# Design review of a nanobody against a Pseudomonas colicin immunity protein

The starting design was a 123-residue nanobody (VHH) that lay across a largely helical face of its target, a colicin immunity protein from Pseudomonas. None of these binders was made or assayed, so all structures and binding effects are predictions.

Target sequence: MEVIVTLLDHFIDGRDTSIEAANRLEVLIDNAYPDDNFLQATVEVLACYRPEGGDFIFDVNQVRNRLVETRIYLMKVASL

Starting design: EVQLVESGGGLVQPGGSLRLSCAASGFTISDYRMSWVRQAPGKGLEWIGRIKDDGNISYNPSLKSLVTISRDNSKNTLYLQMNSLRAEDTATYYCARIVLALYRGLPDGEHYWGQGTTVTVSS

The two are predicted to dock like this:
């Protein structure tokens, strides 16, 4: 949880939007929440991330938008 | 050669149902994470759901009540059943083989996307 939240916050803030950061988030979220429908959507978005974007690929802005929603969602899940 | 071919799209009335097919060739569909994604005109990509190699299925929570993913391993085909269709479901629907981070960088570590099949929901 703490590592995932830290990486989310760094990506959202623009401090680390590297493919390496996205890949680490993907692996951590997929492993921690394999049956959570919302978080599995985040995994798929992270898997298709390229900073420059392209057809059938998510750019940095699309990923950041998804990760903001993910950060809010995790606050709800953690309170349960 | 990896190939994904979607079919089954078309014009359907609101409230109608439709089943999309994705025929895969060049790989065994049950060995990979397979996803459905759609893109409405003028909008970004929207993830619908995915089935993992172990058979575990996840759906976009906003679409979960409307869609069902299945596969037929003997036909190497992925399916998307859609019910109670609405005008906002008008989109091009794609199937994809998605490669997670641990496997990207291998010789065939790219994602593969079909050409898409168009669904139009209109009276």
């Amino acid at each position: 949880m703490e590592v995932i939240v830290t990486l989310l916050d760094h990506f959202i803030d623009g401090r680390d939007t590297s493919i390496e950061a996205a890949n680490r988030l993907e692996v951590l979220i997929d492993n921690a929440y394999p049956d959570d429908n919302f978080l599995q959507a985040t995994v798929e978005v992270l898997a298709c991330y390229r900073p420059e974007g392209g057809d059938f690929i998510f750019d940095v802005n699309q990923v950041r938008n998804r990760l903001v929603e993910t950060r809010i969602y995790l606050m709800k899940v953690a309170s349960l | 050669e990896v190939q994904l071919v979607e079919s089954g799209g078309g014009l359907v009335q609101p409230g109608g149902s439709l089943r999309l097919s994705c025929a895969a060739s060049g790989f065994t569909i049950s060995d990979y994470r397979m996803s459905w994604v759609r893109q409405a005109p003028g909008k970004g990509l929207e993830w619908i759901g995915r089935i993992k190699d172990d058979g575990n299925i996840s759906y976009n929570p906003s679409l979960k009540s409307l869609v069902t993913i299945s596969r037929d391993n003997s036909k190497n085909t992925l399916y998307l059943q859609m019910n109670s269709l609405r005008a906002e479901d008008t989109a091009t629907y794609y199937c994809a083989r998605i490669v997670l981070a641990l496997y990207r960088g291998l010789p065939d570590g790219e994602h593969y996307w079909g050409q898409g099949t168009t669904v139009t929901v209109s009276s």

Residues are numbered sequentially along each chain, without an antibody scheme. The binder's Arg33 and Ser35 in CDR1, framework Trp47 and Arg50 in CDR2 surrounded the target's Glu44. CDR3 reached the target's Asn23, Glu26, Val27, Ala47 and Cys48, while framework Leu45, Tyr94 and Trp113 gathered around Phe56 in a target loop. Each mutant was built on, and compared with, the best design so far, called the working design.

## 1. Binder position 58

Asparagine in place of Ser58, in CDR2, was predicted to tighten binding. The longer amide side chain kept serine's hydrogen bond to the target's Asn37 and also rested against Gln40. Nearby, the binder's Lys52 and Arg50 gained hydrogen bonds to the backbone of the target's Pro34 and Gln40, respectively, and Arg50 took over the Glu44 salt bridge from Arg33. A better-connected CDR2 probably explained the gain, and Asn58 was carried forward.

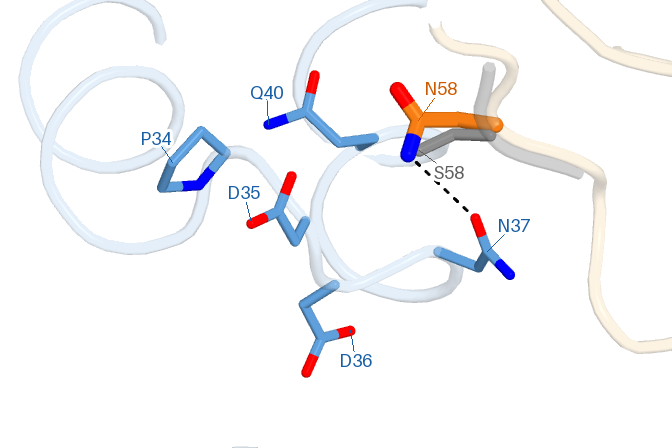
Asparagine (orange) in place of Ser58 (gray), with target residues including Pro34, Asn37 and Gln40 in blue. Each close-up shows one of several predicted models, with close polar atoms joined by dashes; a bond that most other predictions lack is treated as absent in the text.

## 2. Binder position 59

With glutamine in place of Tyr59, in CDR2, the mutant was inferior by the score. Either residue bonded to the target's Asn37 through its own backbone. The cost may have been indirect: the binder's Arg50 lost its bond to the target's Gln40 backbone and ceded the Glu44 salt bridge to Arg33. Tyr59 stayed.

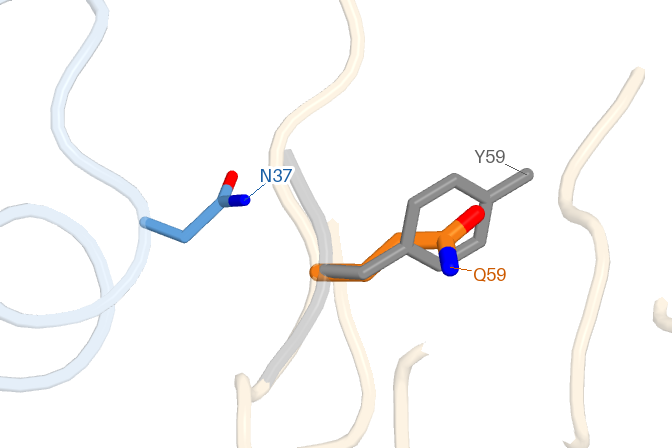
Glutamine in place of Tyr59, beside the target's Asn37.

## 3. Binder positions 99, 102 and 111

Three CDR3 substitutions, leucine in place of Val99, glutamate in place of Leu102 and asparagine in place of His111, were together predicted to stabilize the complex. Leu99 only grazed the target, Glu102 loosened leucine's contact with the target's Val27, and Asn111 kept histidine's hydrogen bond to the Ala47 backbone. These contacts did not explain the gain. All three entered the working design.

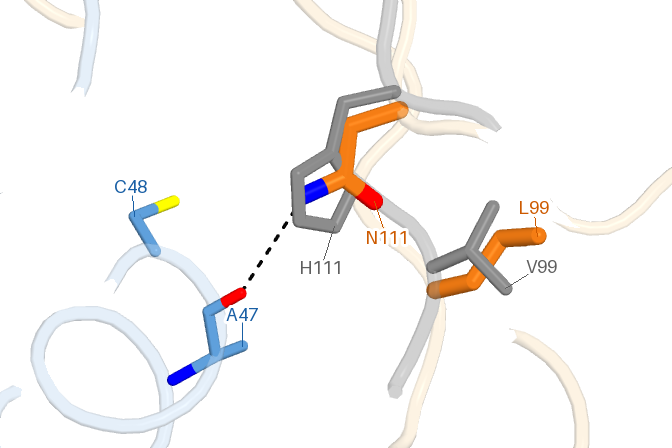
Asparagine in place of His111 and leucine in place of Val99, with the target's Ala47 and Cys48.

## 4. Binder positions 58, 104 and 111

A mutant with isoleucine in place of Asn58, tyrosine in place of Arg104 and histidine in place of Asn111 was far inferior by the score. It could not be placed reliably on the target, so its contacts were unknown. Arg104 had formed a salt bridge with the target's Glu26 and hydrogen bonds to Asn23 and the Ala47 backbone. Removing that charge along with the Asn58 amide plausibly disrupted two separate anchors. Nothing was retained.

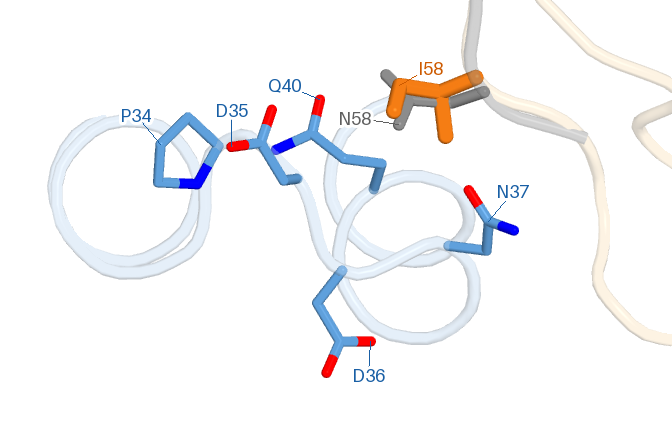
Isoleucine in place of Asn58, with the target's Pro34, Asn37 and Gln40.

## 5. Binder positions 50, 100 and 104

Lysine in place of Arg50, phenylalanine in place of Leu100 and lysine in place of Arg104 gave a mutant predicted to bind more weakly. Both lysines preserved the salt bridges, and Phe100 lay against the target's Glu26, Val27 and Asp30. However, Lys50 lacked the bond to the target's Gln40 backbone, and Lys104 no longer lay against Ala47. Arginine's broad, flat tip may offer more than charge, though an aromatic ring beside two acids could also have been costly. The set was dropped.

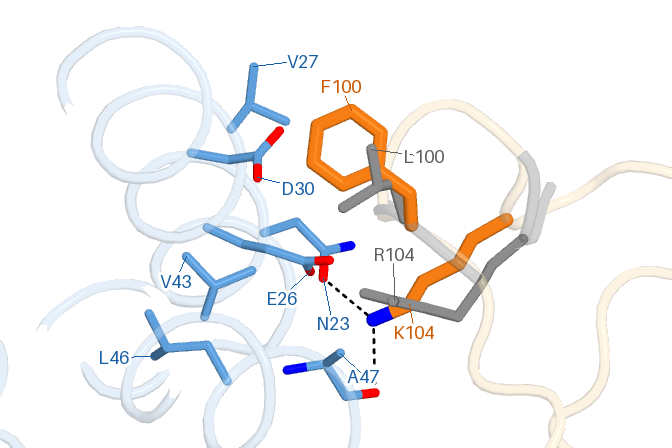
Lysine in place of Arg104 and phenylalanine in place of Leu100, with the target's Asn23, Glu26, Val27, Asp30 and Ala47.

## 6. Binder positions 35, 59 and 99

Glycine in place of Ser35, leucine in place of Tyr59 and serine in place of Leu99 were predicted to destabilize the complex greatly. Position 35 lost its hydrogen bond to the target's Glu44, position 59 its backbone bond to Asn37, and position 99 its faint contacts. The binder's Trp47 also came away from the target's Gln40. The loss could not be assigned to one substitution, and none was kept.

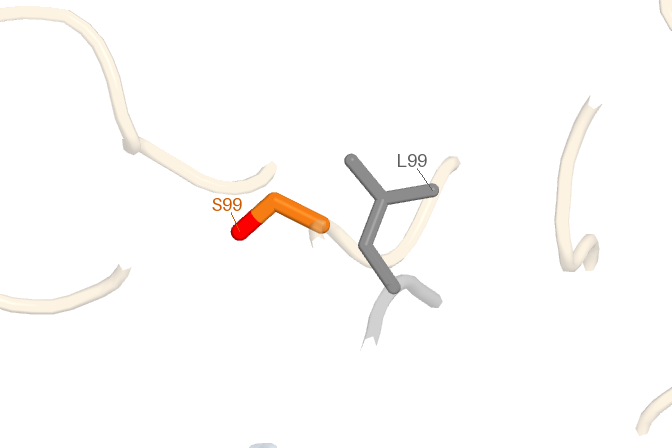
Serine in place of Leu99, with no target residue close enough to draw.

## 7. Binder position 102

Weaker binding was predicted for arginine in place of Glu102. Where glutamate had only brushed the target's Val27, arginine made a salt bridge with Asp30 and a hydrogen bond to Asn31. But the binder's Arg104 lost its packing against the target's Ala47 and sat near the target's own Arg50, a like charge. Disturbing Arg104 apparently outweighed the new bonds, so Glu102 remained.

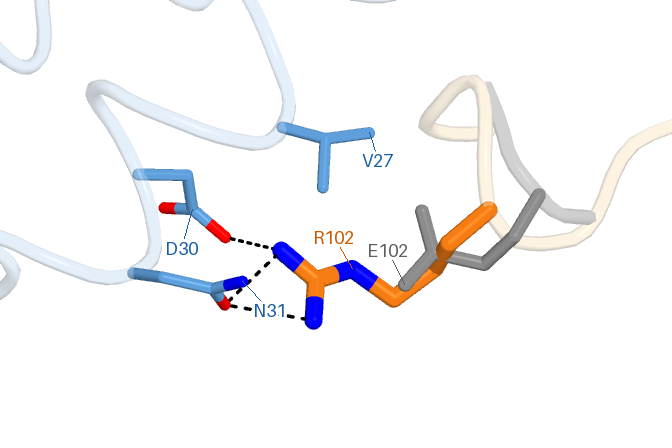
Arginine in place of Glu102, with the target's Val27, Asp30 and Asn31.

## 8. Binder position 111

Histidine in place of Asn111, a return to the starting residue, was inferior by the score. Both residues bonded to the target's Ala47 backbone, but with histidine the binder's Arg104 lost its own bond there. The smaller amide may share that space more easily. Asn111 was kept, and this single reversal suggested that it had contributed to the third mutant's gain.

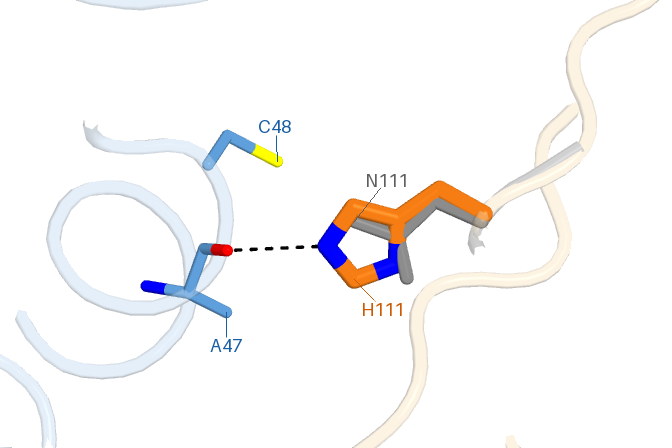
Histidine in place of Asn111, near the target's Ala47 and Cys48.

## 9. Binder positions 52, 58 and 99

With serine in place of Lys52, isoleucine in place of Asn58 and valine in place of Leu99, the nanobody was predicted to bind much more weakly. The short serine no longer reached the target's Pro34 backbone. Isoleucine lay against the target's Asn37 and Gln40 but had no polar group to bond with them, while position 99 remained marginal. The CDR2 losses seemed the likelier cause, and the working design stood.

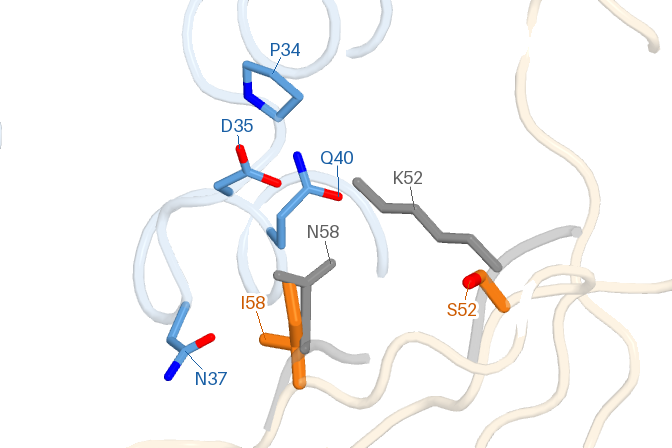
Isoleucine in place of Asn58 and serine in place of Lys52, with the target's Pro34, Asn37 and Gln40.

## 10. Binder positions 101 and 104

Tyrosine in place of Ala101 and threonine in place of Arg104, both in CDR3, were predicted to destabilize the complex. Tyrosine merely reproduced alanine's contact with the target's Asn23 and its backbone bond to Glu26. Threonine, short and neutral, kept none of arginine's interactions, which probably accounted for the decline. Neither was adopted.

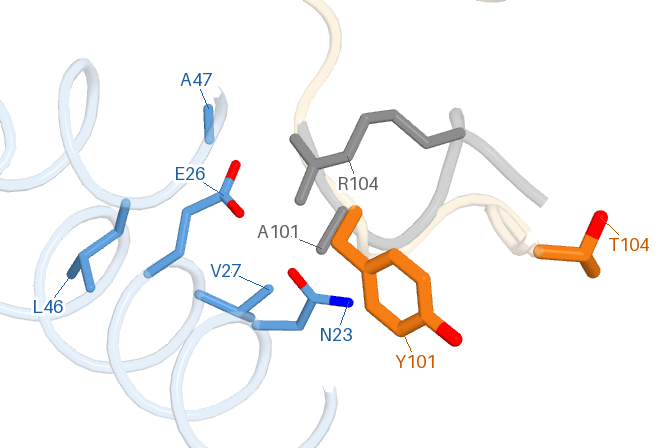
Tyrosine in place of Ala101 and threonine in place of Arg104, with the target's Asn23, Glu26 and Ala47.

## 11. Binder position 59

Arginine in place of Tyr59 left predicted binding about the same. The bond to the target's Asn37 persisted, as expected of one made by the binder's backbone. Glutamine had kept it too, so that bond alone did not determine which side chains were tolerated. The working design retained tyrosine.

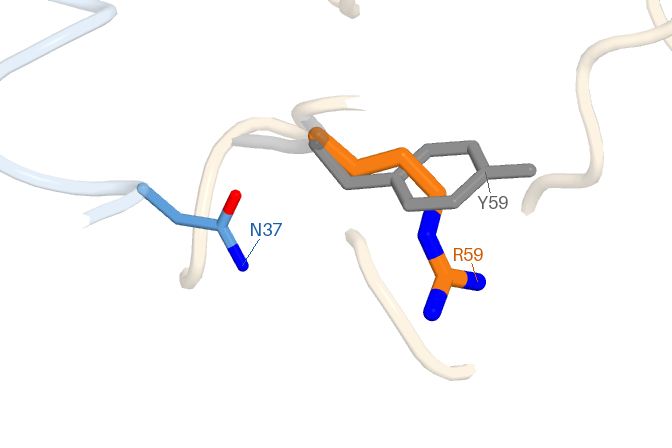
Arginine in place of Tyr59, next to the target's Asn37.

## 12. Binder position 35

Threonine in place of Ser35 was far inferior by the score. The hydroxyl still bonded to the target's Glu44, but the binder's Ile98 lost contact with that glutamate, and its Arg50 and Lys52 lost their bonds to the target backbone. The extra methyl group may have crowded the cluster around Glu44, and new salt bridges from the binder's Arg33 and Lys52 did not compensate. Serine stayed.

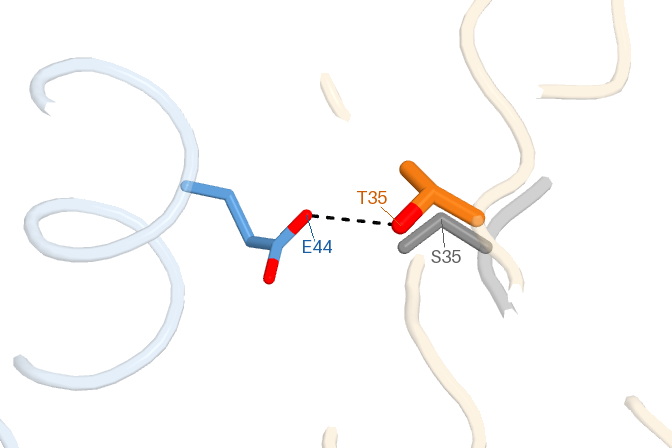
Threonine in place of Ser35, with the target's Glu44.

## 13. Binder positions 100 and 106

Isoleucine in place of Leu100 and glycine in place of Leu106, both in CDR3, made a mutant superior by the score. Ile100 only skimmed the target's Glu26, and position 106 made no lasting contact before or after. Elsewhere, the binder's Glu110 gained a salt bridge with the target's Arg50, while Arg104 gave up its bond to the Ala47 backbone. Glycine's flexibility may have let the loop resettle, but neither substitution was tried alone. Both were carried forward.

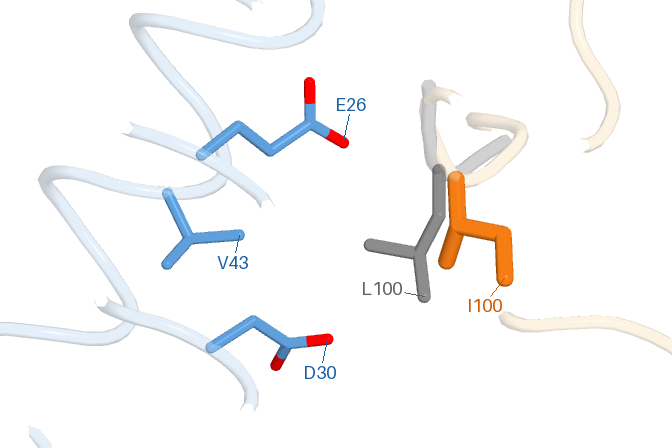
Isoleucine in place of Leu100, with the target's Glu26, Asp30 and Val43.

## 14. Binder positions 101 and 110

Arginine in place of Ala101, combined with glutamine in place of Glu110, was predicted to weaken binding sharply. Neutral glutamine lost the salt bridge to the target's Arg50. Arg101 kept its backbone bond to the target's Glu26 but left Asn23, and the binder's Arg104 lost its bonds to both, perhaps displaced by another bulky cation. Either loss could have mattered, and the pair was discarded.

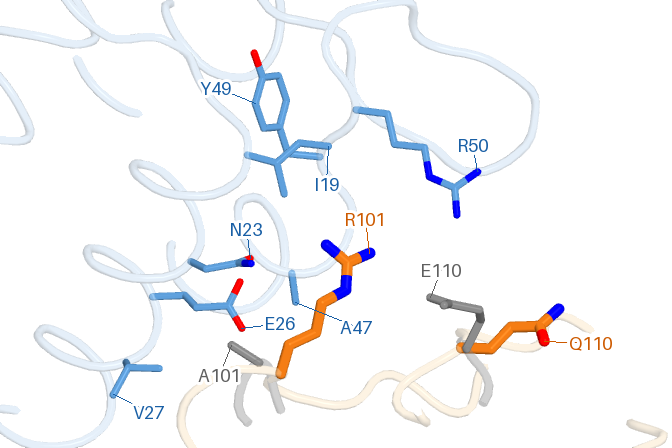
Arginine in place of Ala101 and glutamine in place of Glu110, with the target's Asn23, Glu26 and Arg50.

## 15. Binder position 58

Aspartate in place of Asn58 proved far inferior by the score, and no dependable binding arrangement emerged. In the working design, asparagine bonded to both the target's Asn37 and its Pro34 backbone. Aspartate has a similar shape but cannot donate a side-chain hydrogen bond, and its charge would probably be unwelcome near the target's Asp35. Asn58 was retained.

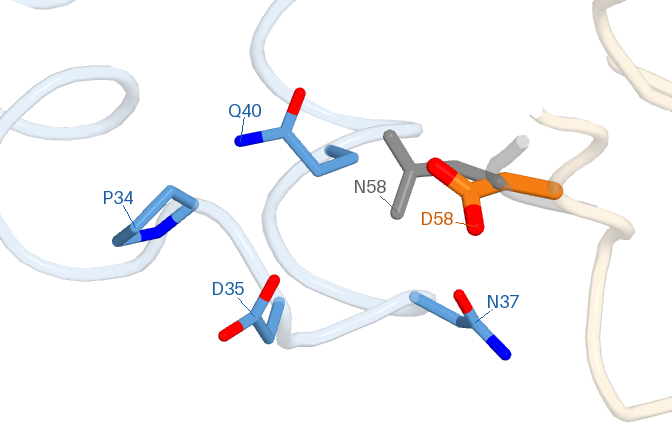
Aspartate in place of Asn58, with the target's Pro34, Asp35, Asn37 and Gln40.

## 16. Binder positions 58 and 102

Isoleucine in place of Asn58 and tyrosine in place of Glu102 were predicted to destabilize the complex severely. Tyrosine, like glutamate, hardly met the target's Val27. Isoleucine forfeited asparagine's hydrogen bonds, and the binder's Arg50 lost its links to the target's Glu44 charge and Gln40 backbone. Every mutant containing Ile58 had fared badly, which implicated it, although it was never tested alone. Neither substitution was kept.

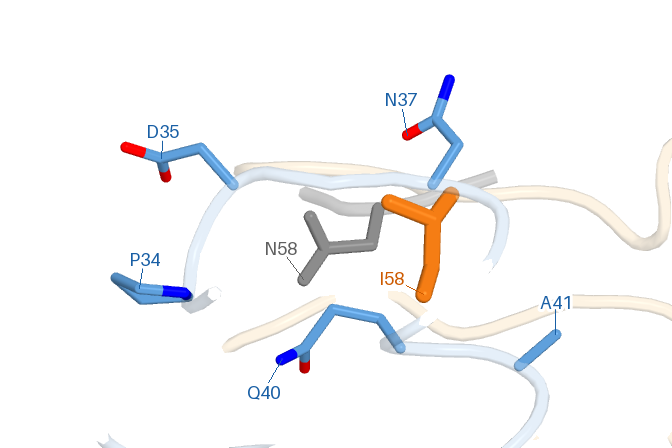
Isoleucine in place of Asn58, near the target's Pro34, Asn37, Gln40 and Ala41.

## 17. Binder position 98

With asparagine in place of Ile98, in CDR3, the mutant was predicted to bind far more weakly. Isoleucine had fitted against the target's Glu44 and Cys48, whereas asparagine only grazed Glu44. The binder's Ser35, Asn58 and Glu110 also lost polar interactions, and closer packing by Ile100 did not make up for them. Ile98 appeared to be a hydrophobic support for the wider interface, and it stayed.

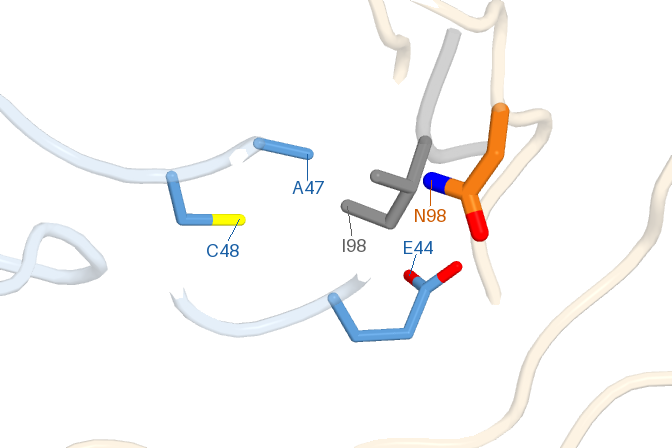
Asparagine in place of Ile98, with the target's Glu44, Ala47 and Cys48.

## The final design and what the target wants

The best design was the thirteenth mutant, which differed from the start by Asn58, Leu99, Ile100, Glu102, Gly106 and Asn111. It was far superior to the starting design by the score, and its interface was predicted with confidence.

Final design: EVQLVESGGGLVQPGGSLRLSCAASGFTISDYRMSWVRQAPGKGLEWIGRIKDDGNINYNPSLKSLVTISRDNSKNTLYLQMNSLRAEDTATYYCARILIAEYRGGPDGENYWGQGTTVTVSS

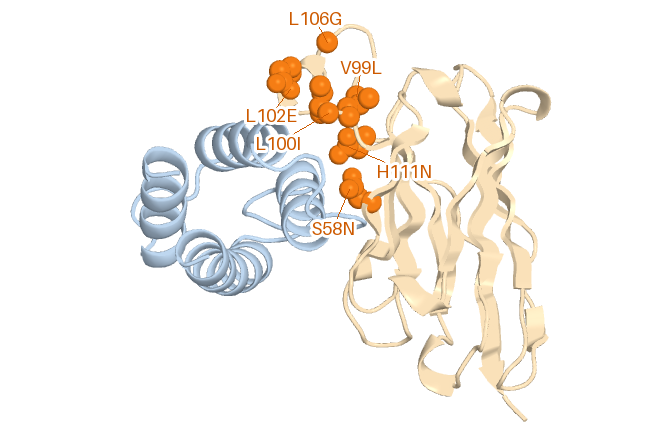
The final complex, with the target pale blue, the binder pale orange and side chains that differ from the start as orange spheres.

The predictions favored a binder that enclosed the target's Glu44 with a small hydroxyl at position 35, arginine at 50 and hydrophobic support from Trp47 and Ile98. Beside the target's Pro34, Asn37 and Gln40, they favored a neutral amide at binder position 58, with Lys52 also reaching the backbone. In CDR3, the preferred arrangement paired Arg104 with the target's Glu26 and Glu110 with the target's Arg50, and set a compact Asn111 against the Ala47 backbone. The binder's Leu45, Tyr94 and Trp113 covered the target's Phe56 in both the starting and final designs, but were never varied.

The predictions argued against a branched side chain at binder position 35, an acidic or hydrophobic one at 58, and a polar one at 98. Every mutant that replaced Arg104 also lost ground, though always alongside other substitutions. Added contacts at peripheral positions 100 and 102 brought no net benefit when central ones were disturbed, so the designs that fared best preserved the networks around the target's Glu44 and Glu26.